# Fitting a helical minibinder to an ArsR-type protein

The surface our binder covers is a patch of strands and loops, greasy in the middle and charged around the rim. It belongs to an HTH arsR-type domain-containing protein from Actinomycetota, and against it we place a 93-residue minibinder.

The target: MASAALHHPRIEDLQLEGVLHALSDPIRLQMVRELARRDEPCACGSIDVPVSKSTRTHHWRVLRENGVIRQVECGTAKLTELRREDLDTRFPGLLGVVLREQADRETATPAASLRA

The starting binder: SEEEQEAKIKELEARLSKLVKEFFQLLAMFKAGAPIKELKEINERLKRELEEVKKEVEALPETPDVENLMASVKLLQRKLNWLERKIKERENQ

Computed backbone of the complex, before any changes:
Amino acid sequence: MASAALHHPRIEDLQLEGVLHALSDPIRLQMVRELARRDEPCACGSIDVPVSKSTRTHHWRVLRENGVIRQVECGTAKLTELRREDLDTRFPGLLGVVLREQADRETATPAASLRA
Amino acid sequence: SEEEQEAKIKELEARLSKLVKEFFQLLAMFKAGAPIKELKEINERLKRELEEVKKEVEALPETPDVENLMASVKLLQRKLNWLERKIKERENQ
Repeated sequence: MASAALHHPRIEDLQLEGVLHALSDPIRLQMVRELARRDEPCACGSIDVPVSKSTRTHHWRVLRENGVIRQVECGTAKLTELRREDLDTRFPGLLGVVLREQADRETATPAASLRA
Repeated sequence: SEEEQEAKIKELEARLSKLVKEFFQLLAMFKAGAPIKELKEINERLKRELEEVKKEVEALPETPDVENLMASVKLLQRKLNWLERKIKERENQ
């Protein structure tokens, strides 16, 4: 393939709109949350989401091409990692809010009733 | 030249891809409870080979493709360091 290397935008070329687009899909959010939770290095095929393999591959590509993840190809799999440091540098606080929103929702209901 | 740099980047990408494959093989061995001495030896070899790749990338002119390759090298380096820590933790059990 003429462009066999996986495409990753440079940190200075990250676009807020692109990152927000990548994070707006519930499946891609699930994938990002799972990457954030794992201590263990992740091959992209090891994240279980309720879509076909081809749809999962598309979602990984959207995340990669908009700069949310980095992947390194190894034939049958892709070593995959969140670009936390790059996202935190370029858009301070964005990834943290996205990840914290899920955690806060699961724990916040009793506190919200007290504030009312 | 531009053609020489593109060929070198592709060579380094292929070497990195091979190292990532070997890393996943090592991770599988770790999960299967392979002997600590064997795990350490392989981890150290992969770290040395990755350092060789890193030095060759550092010798290239800084372009977007080279920056991207360096980021990928550093990603694997973090994972090899992570696995080294896990091996040491198991050894100290």

In the middle, the target's V72, C74 and L79 meet L16, V20 and F24 from the binder's first helix and L75 from its third. To one side, the binder's F23 and W82 rest on the target loop carrying P41. Around the rim, the target's R10, D39, E40 and E81 form salt bridges.

Every structure here is computed, and every statement about binding is inferred from those models rather than measured.

## V20G, L27Q and R48K

We begin with V20G, L27Q and R48K, and predicted binding becomes much stronger. In helix 1, the binder's V20 lies against the target's V72, C74 and L79, whereas glycine only grazes C74. Glutamine 27 turns a marginal contact into a hydrogen bond with the backbone of target P41. Position 48, in helix 2, stays outside the interface.

Removing the valine may let the helix settle closer, since binder S17 gains a hydrogen bond to the backbone of target G75. We cannot divide the credit, and all three replacements go forward.

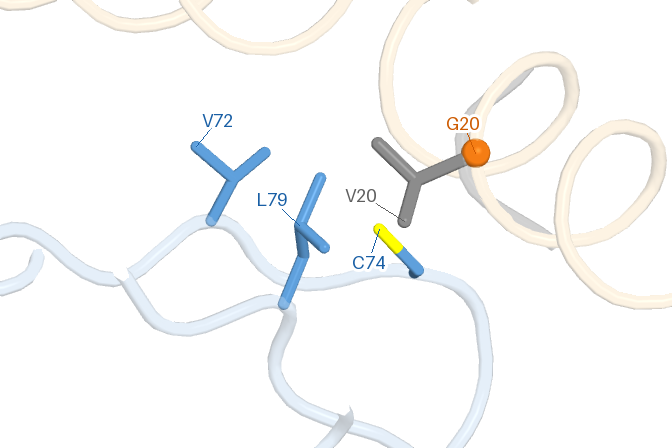
V20G beside target V72, C74 and L79, with the old side chain in gray, the new residue in orange and the target's residues in blue. Only one of the repeated predictions is pictured each time, with dashes for its possible hydrogen bonds; the text goes by what most predictions agree on, which may be fewer bonds.

## E13Y, G20I and W82R

With E13Y, G20I and W82R, predicted binding is far weaker than for the best design so far. No reliable pose emerges, so we must reason from the old contacts. Isoleucine may crowd the target's C74, and arginine lacks the broad ring that binder W82 lays over target D39, E40 and P41.

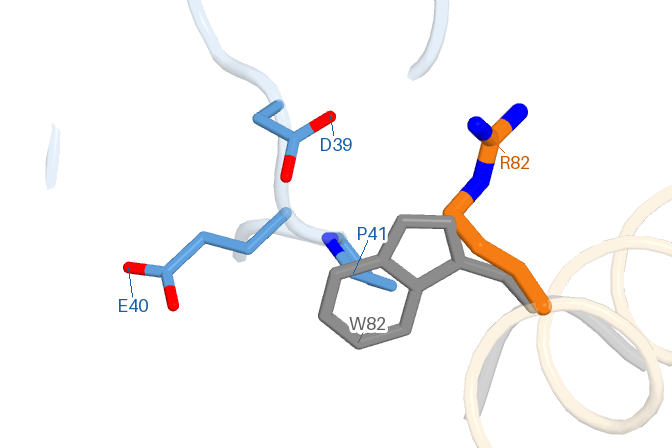
W82R near target D39, E40 and P41, with the mutant overlaid on the earlier pose.

## E13Y, S72D and L75A

Combining E13Y, S72D and L75A also weakens predicted binding sharply and leaves the binder's placement uncertain. Beforehand, binder S72 touches target V72, and L75 spans target R70, V72, L79 and E81. Adding a charge while removing that nonpolar cover could unsettle helix 3 at the interface.

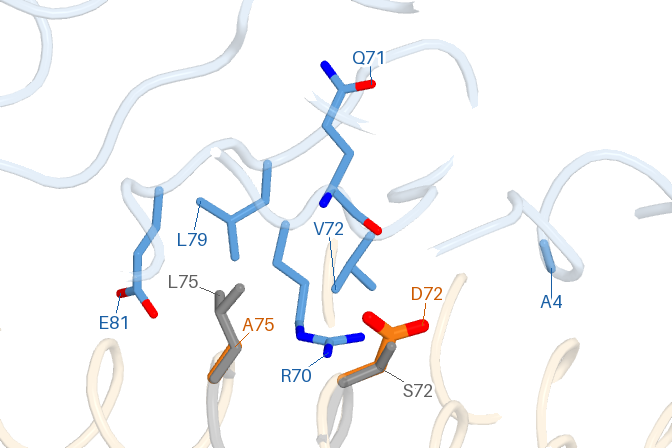
L75A and S72D overlaid on the earlier pose, near target R70, V72, L79 and E81.

## E13Y

Now take E13Y alone: predicted binding is stronger. The glutamate in helix 1 only brushes the target's A4 and A5, while tyrosine settles against A5, plausibly because a ring suits a methyl group better than a charge does. We keep it, and we can now trace the previous mutant's loss to its helix 3 replacements.

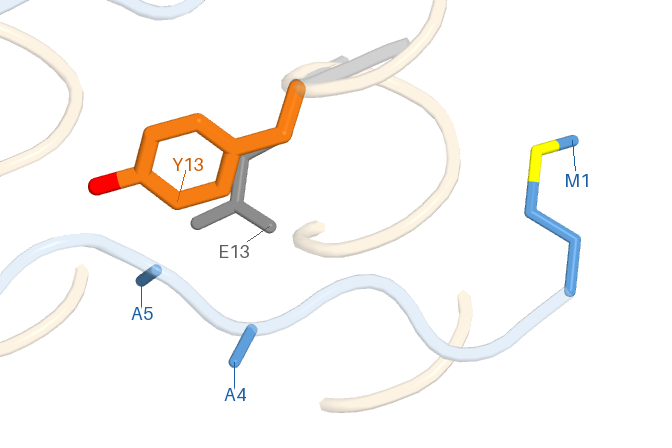
E13Y beside target M1, A4 and A5.

## K10R, L16F and L76P

Next come K10R, L16F and L76P, which give much weaker predicted binding. Binder position 10 has no lasting contact either way. Phenylalanine 16 gives up leucine's hold on target V72, and although proline 76 reaches target L79, it probably distorts helix 3. The binder's F23 and Q27 also lose their contacts with target P41.

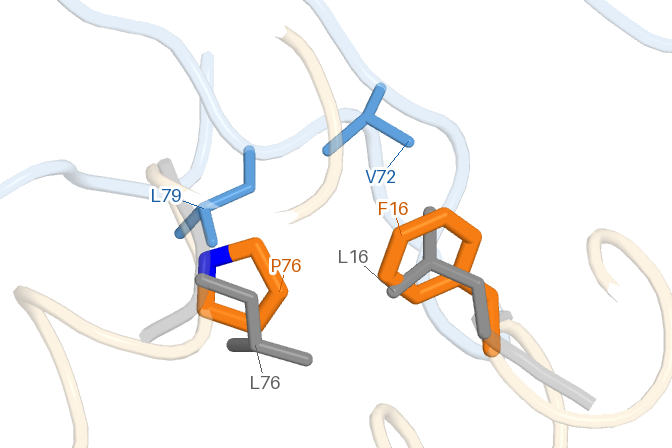
L16F and L76P with target V72 and L79.

## F24M, Q27Y and K79I

The mutant carrying F24M, Q27Y and K79I is predicted to bind far more weakly. The binder's F24 nestles among target C42, A43, C74, A77 and L79, a patch that methionine scarcely reaches here. Tyrosine 27 bonds to target E40 instead of the P41 backbone, and isoleucine 79 keeps lysine's packing but not its salt bridge to target E81. Any of these changes could contribute.

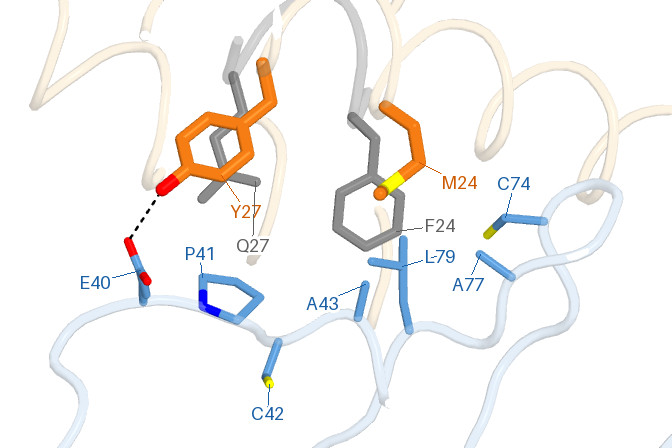
F24M and Q27Y among target E40, P41, C42, A43, C74, A77 and L79.

## Y13F, G20V and L75A

What about Y13F, G20V and L75A? Predicted binding is much weaker, with no trustworthy pose to inspect. Binder position 13 loses only a hydroxyl, so the likelier causes are renewed bulk beside target C74 and the loss of leucine's reach across the target's strands.

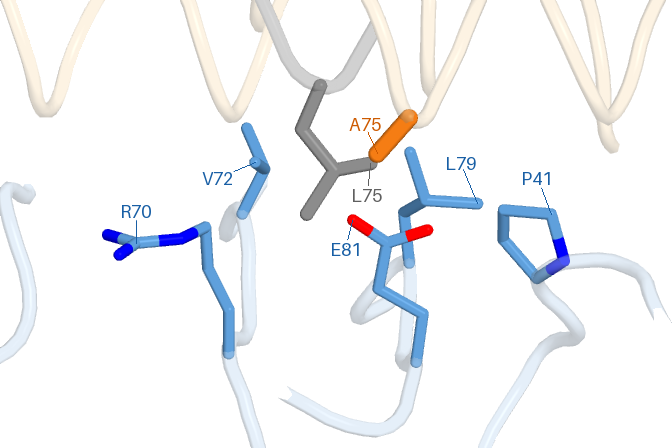
L75A with target P41, R70, V72, L79 and E81.

## S17Y, G20V and E67Q

Together, S17Y, G20V and E67Q greatly weaken predicted binding, and again the model cannot place the binder with confidence. The small binder S17 bonds to the backbone of target E73 and G75, a close approach that tyrosine and a nearby valine may obstruct. Glutamine 67 also lacks the charge that pairs with target R10.

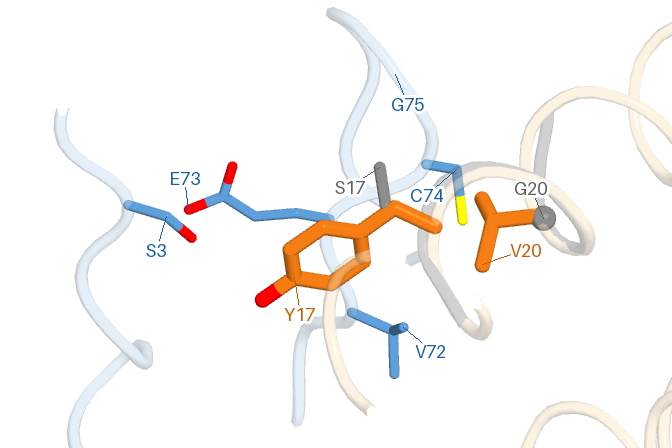
S17Y and G20V superposed on the earlier pose, beside target V72, E73, C74 and G75.

## K31D, E67W and L75M

When we try K31D, E67W and L75M, computed binding is far weaker. Methionine 75 actually extends leucine's contacts to target P41 and T80. But binder positions 31 and 67 lose their salt bridges to target E40 and R10, and S17 lets go of target G75. Wider contact at one position apparently does not repay those losses.

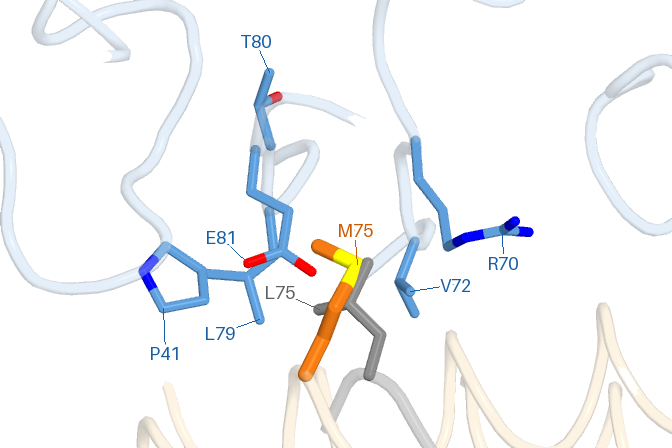
L75M amid target P41, R70, V72, L79, T80 and E81.

## F24L, A71S and R78E

Much weaker predicted binding also follows F24L, A71S and R78E. Of the target patch under binder F24, leucine holds only C74. Serine 71 hydrogen-bonds to target R70, where alanine merely rests, but binder N68 loses its own bond to that arginine. At binder position 78, a salt bridge with target E81 becomes a meeting of negative charges, which presumably repel.

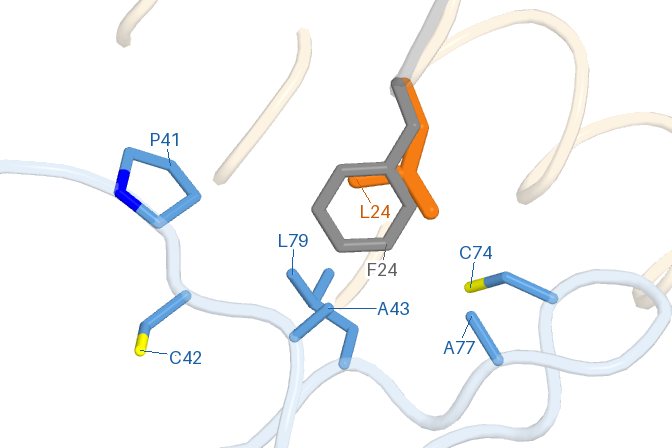
F24L facing target C42, A43, C74, A77 and L79.

## S17T, E67I and L75W

For S17T, E67I and L75W, the prediction is far weaker binding, without a dependable pose. Threonine may hinder binder position 17 in its approach to the target backbone, isoleucine cannot form a salt bridge with target R10, and tryptophan may be too large for leucine's place on the strands.

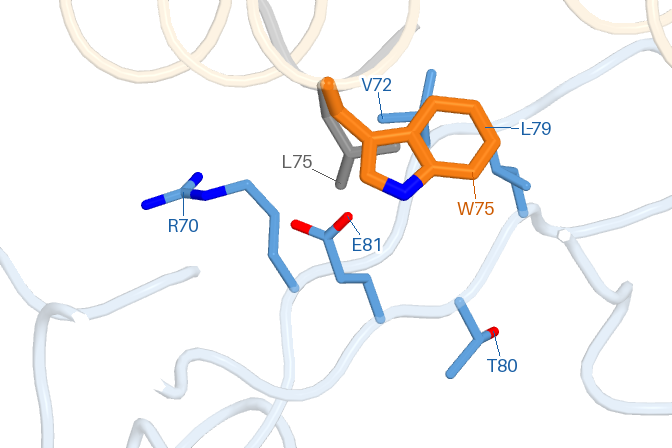
L75W laid onto the earlier pose, with target R70, V72, L79, T80 and E81.

## S72D, L75A and K79A

With S72D, L75A and K79A, predicted binding is stronger, and this becomes the best design so far. Where serine 72 makes only glancing contact, aspartate forms a salt bridge with target R70 and rests on V72. Alanine 75 just skims the strands. Alanine 79 still touches target P41 but gives up L79 and the salt bridge to E81.

Recall the E13Y, S72D and L75A mutant, which differs from this one only in keeping binder K79. In this setting, then, K79A makes a large difference. Perhaps shortening positions 75 and 79 together lets helix 3 seat itself in a way the long lysine prevents.

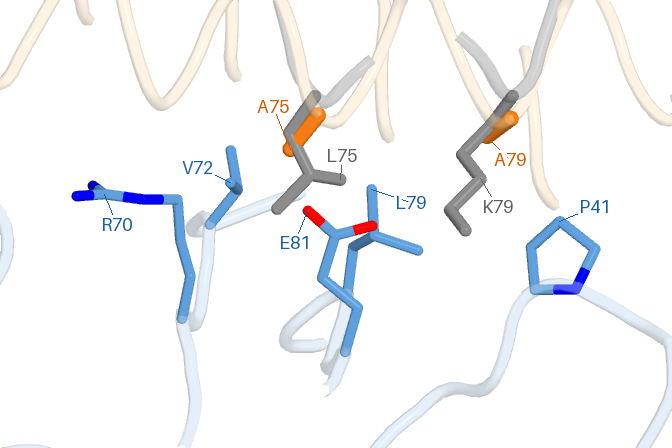
L75A and K79A opposite target P41, R70, V72, L79 and E81.

## A79S

A79S leaves predicted binding about the same. Serine touches target P41 just as alanine does, suggesting that either small side chain will serve. We stay with alanine.

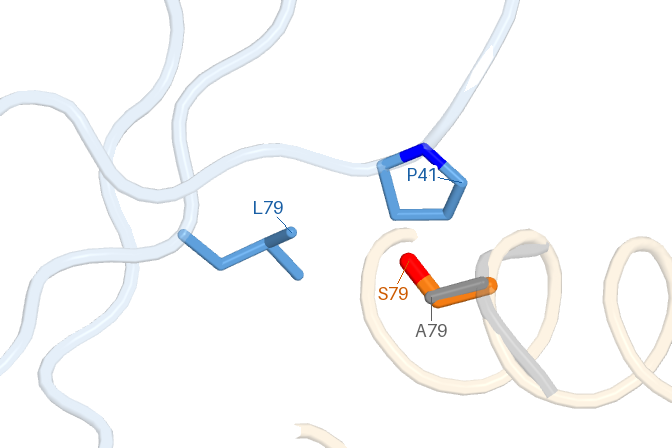
A79S next to target P41 and L79.

## K18E

K18E likewise makes no appreciable difference to predicted binding. Neither side chain at this helix 1 position keeps contact with the target, which probably explains why reversing the charge is tolerated. The lysine remains.

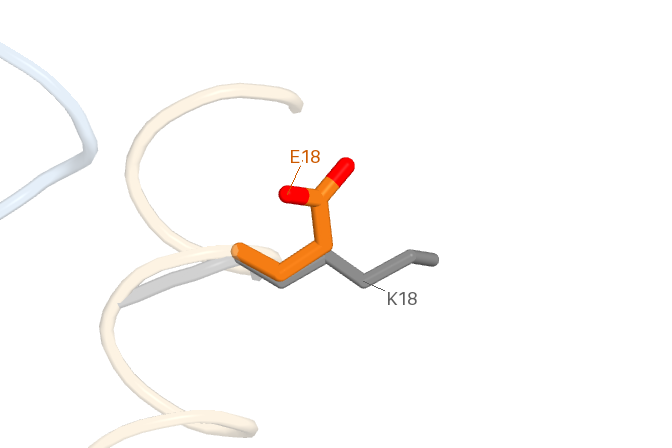
K18E, with no target residue near enough to draw.

## Y13R, F24M and Q27M

The combination of Y13R, F24M and Q27M is predicted to bind more weakly. Arginine 13 keeps target A5 but loses A4, and methionine 24 holds the phenylalanine's patch except for target C42. Methionine 27 cannot supply glutamine's hydrogen bond to target P41. Several modest losses seem to add up.

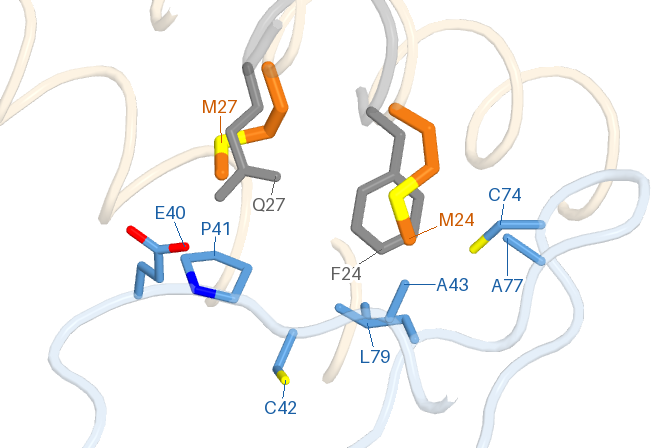
F24M and Q27M with target E40, P41, C42, A43, C74, A77 and L79.

## Y13Q, L16F and D72R

After Y13Q, L16F and D72R, modelled binding is much weaker, and the binder shifts on the target. Glutamine 13 leaves target A4 and A5, while phenylalanine 16 meets target C74 instead of V72. Arginine 72 finds the backbone of target E73 but forfeits the salt bridge to R70, whose charge it now shares. With the whole pose moving, we cannot single out a cause.

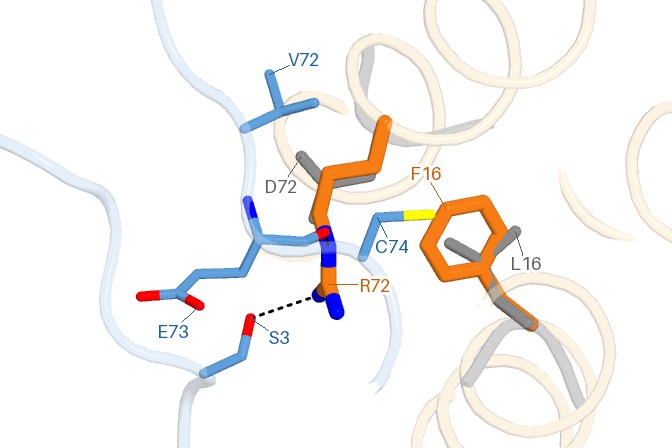
D72R and L16F near target S3, V72, E73 and C74, with the old binder laid onto the new pose.

## F24Y, E67D and R78H

Now consider F24Y, E67D and R78H: predicted binding is far weaker. Tyrosine 24 loses target C42, and binder Q27 loses its bond to target P41, perhaps because the added hydroxyl needs room. Aspartate 67 keeps glutamate's charge but seems too short to reach target R10. Histidine 78 offers target E81 a hydrogen bond in place of a salt bridge.

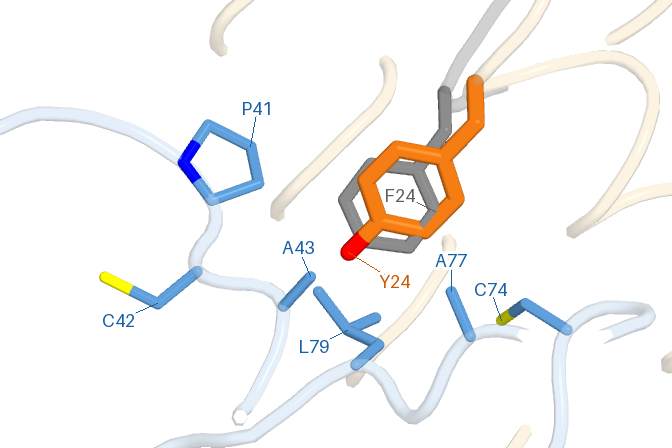
F24Y against target P41, C42, A43, C74, A77 and L79.

## L16M, E67Y and W82K

Introducing L16M, E67Y and W82K makes predicted binding much weaker. Methionine 16 comes away from target V72, and tyrosine 67 touches target R10 without pairing charges. Lysine 82 gains a salt bridge to target D39 but sacrifices tryptophan's backbone hydrogen bond and its cover of that loop, probably a poor exchange.

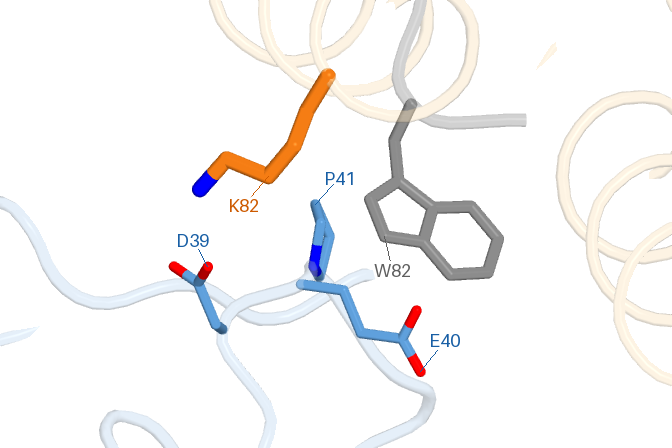
W82K beside target D39, E40 and P41.

## The design with E13Y, V20G, L27Q, R48K, S72D, L75A and K79A

The best design overall carries these seven replacements. Its interface is modelled with confidence, and its predicted binding is much stronger than that of the starting binder.

Its sequence: SEEEQEAKIKELYARLSKLGKEFFQLQAMFKAGAPIKELKEINERLKKELEEVKKEVEALPETPDVENLMADVKALQRALNWLERKIKERENQ

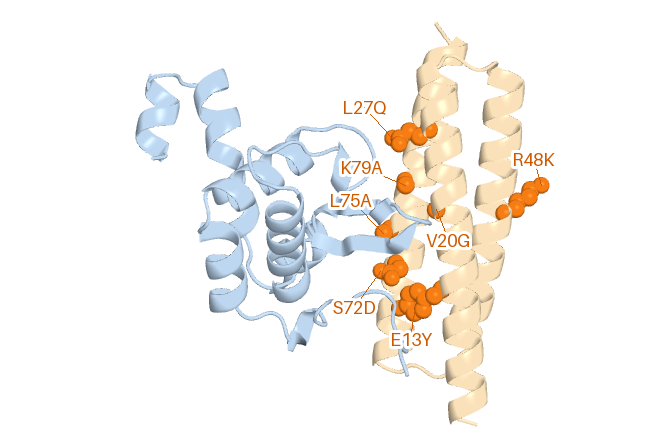
The whole final complex, with the target pale blue, the binder pale orange and the side chains that differ from the start as orange spheres.

So what does this target want? Along binder helix 1, the predictions favor tyrosine at 13 against target A4 and A5, leucine at 16 on V72, and phenylalanines at 23 and 24 on P41 and the patch around C74. They favor serine at 17 and glycine at 20, where the target comes close, and glutamine at 27 to bond with its backbone.

Along helix 3, they favor aspartate at 72 facing target R70, together with alanine at 75 and a small residue at 79, and tryptophan at 82 over the target's D39 to P41 loop. At the rim they favor opposite charges: binder K31, E67, R78 and K86 against target E40, R10, E81 and D39, respectively.

Most of these preferences come from combined replacements, so they remain inferences. With that caution, the predictions steer us away from bulk at binder positions 17 and 20, substitutes for F24 or W82, proline within helix 3, like charges across the interface, and the D72 and A75 pair while lysine remains at 79.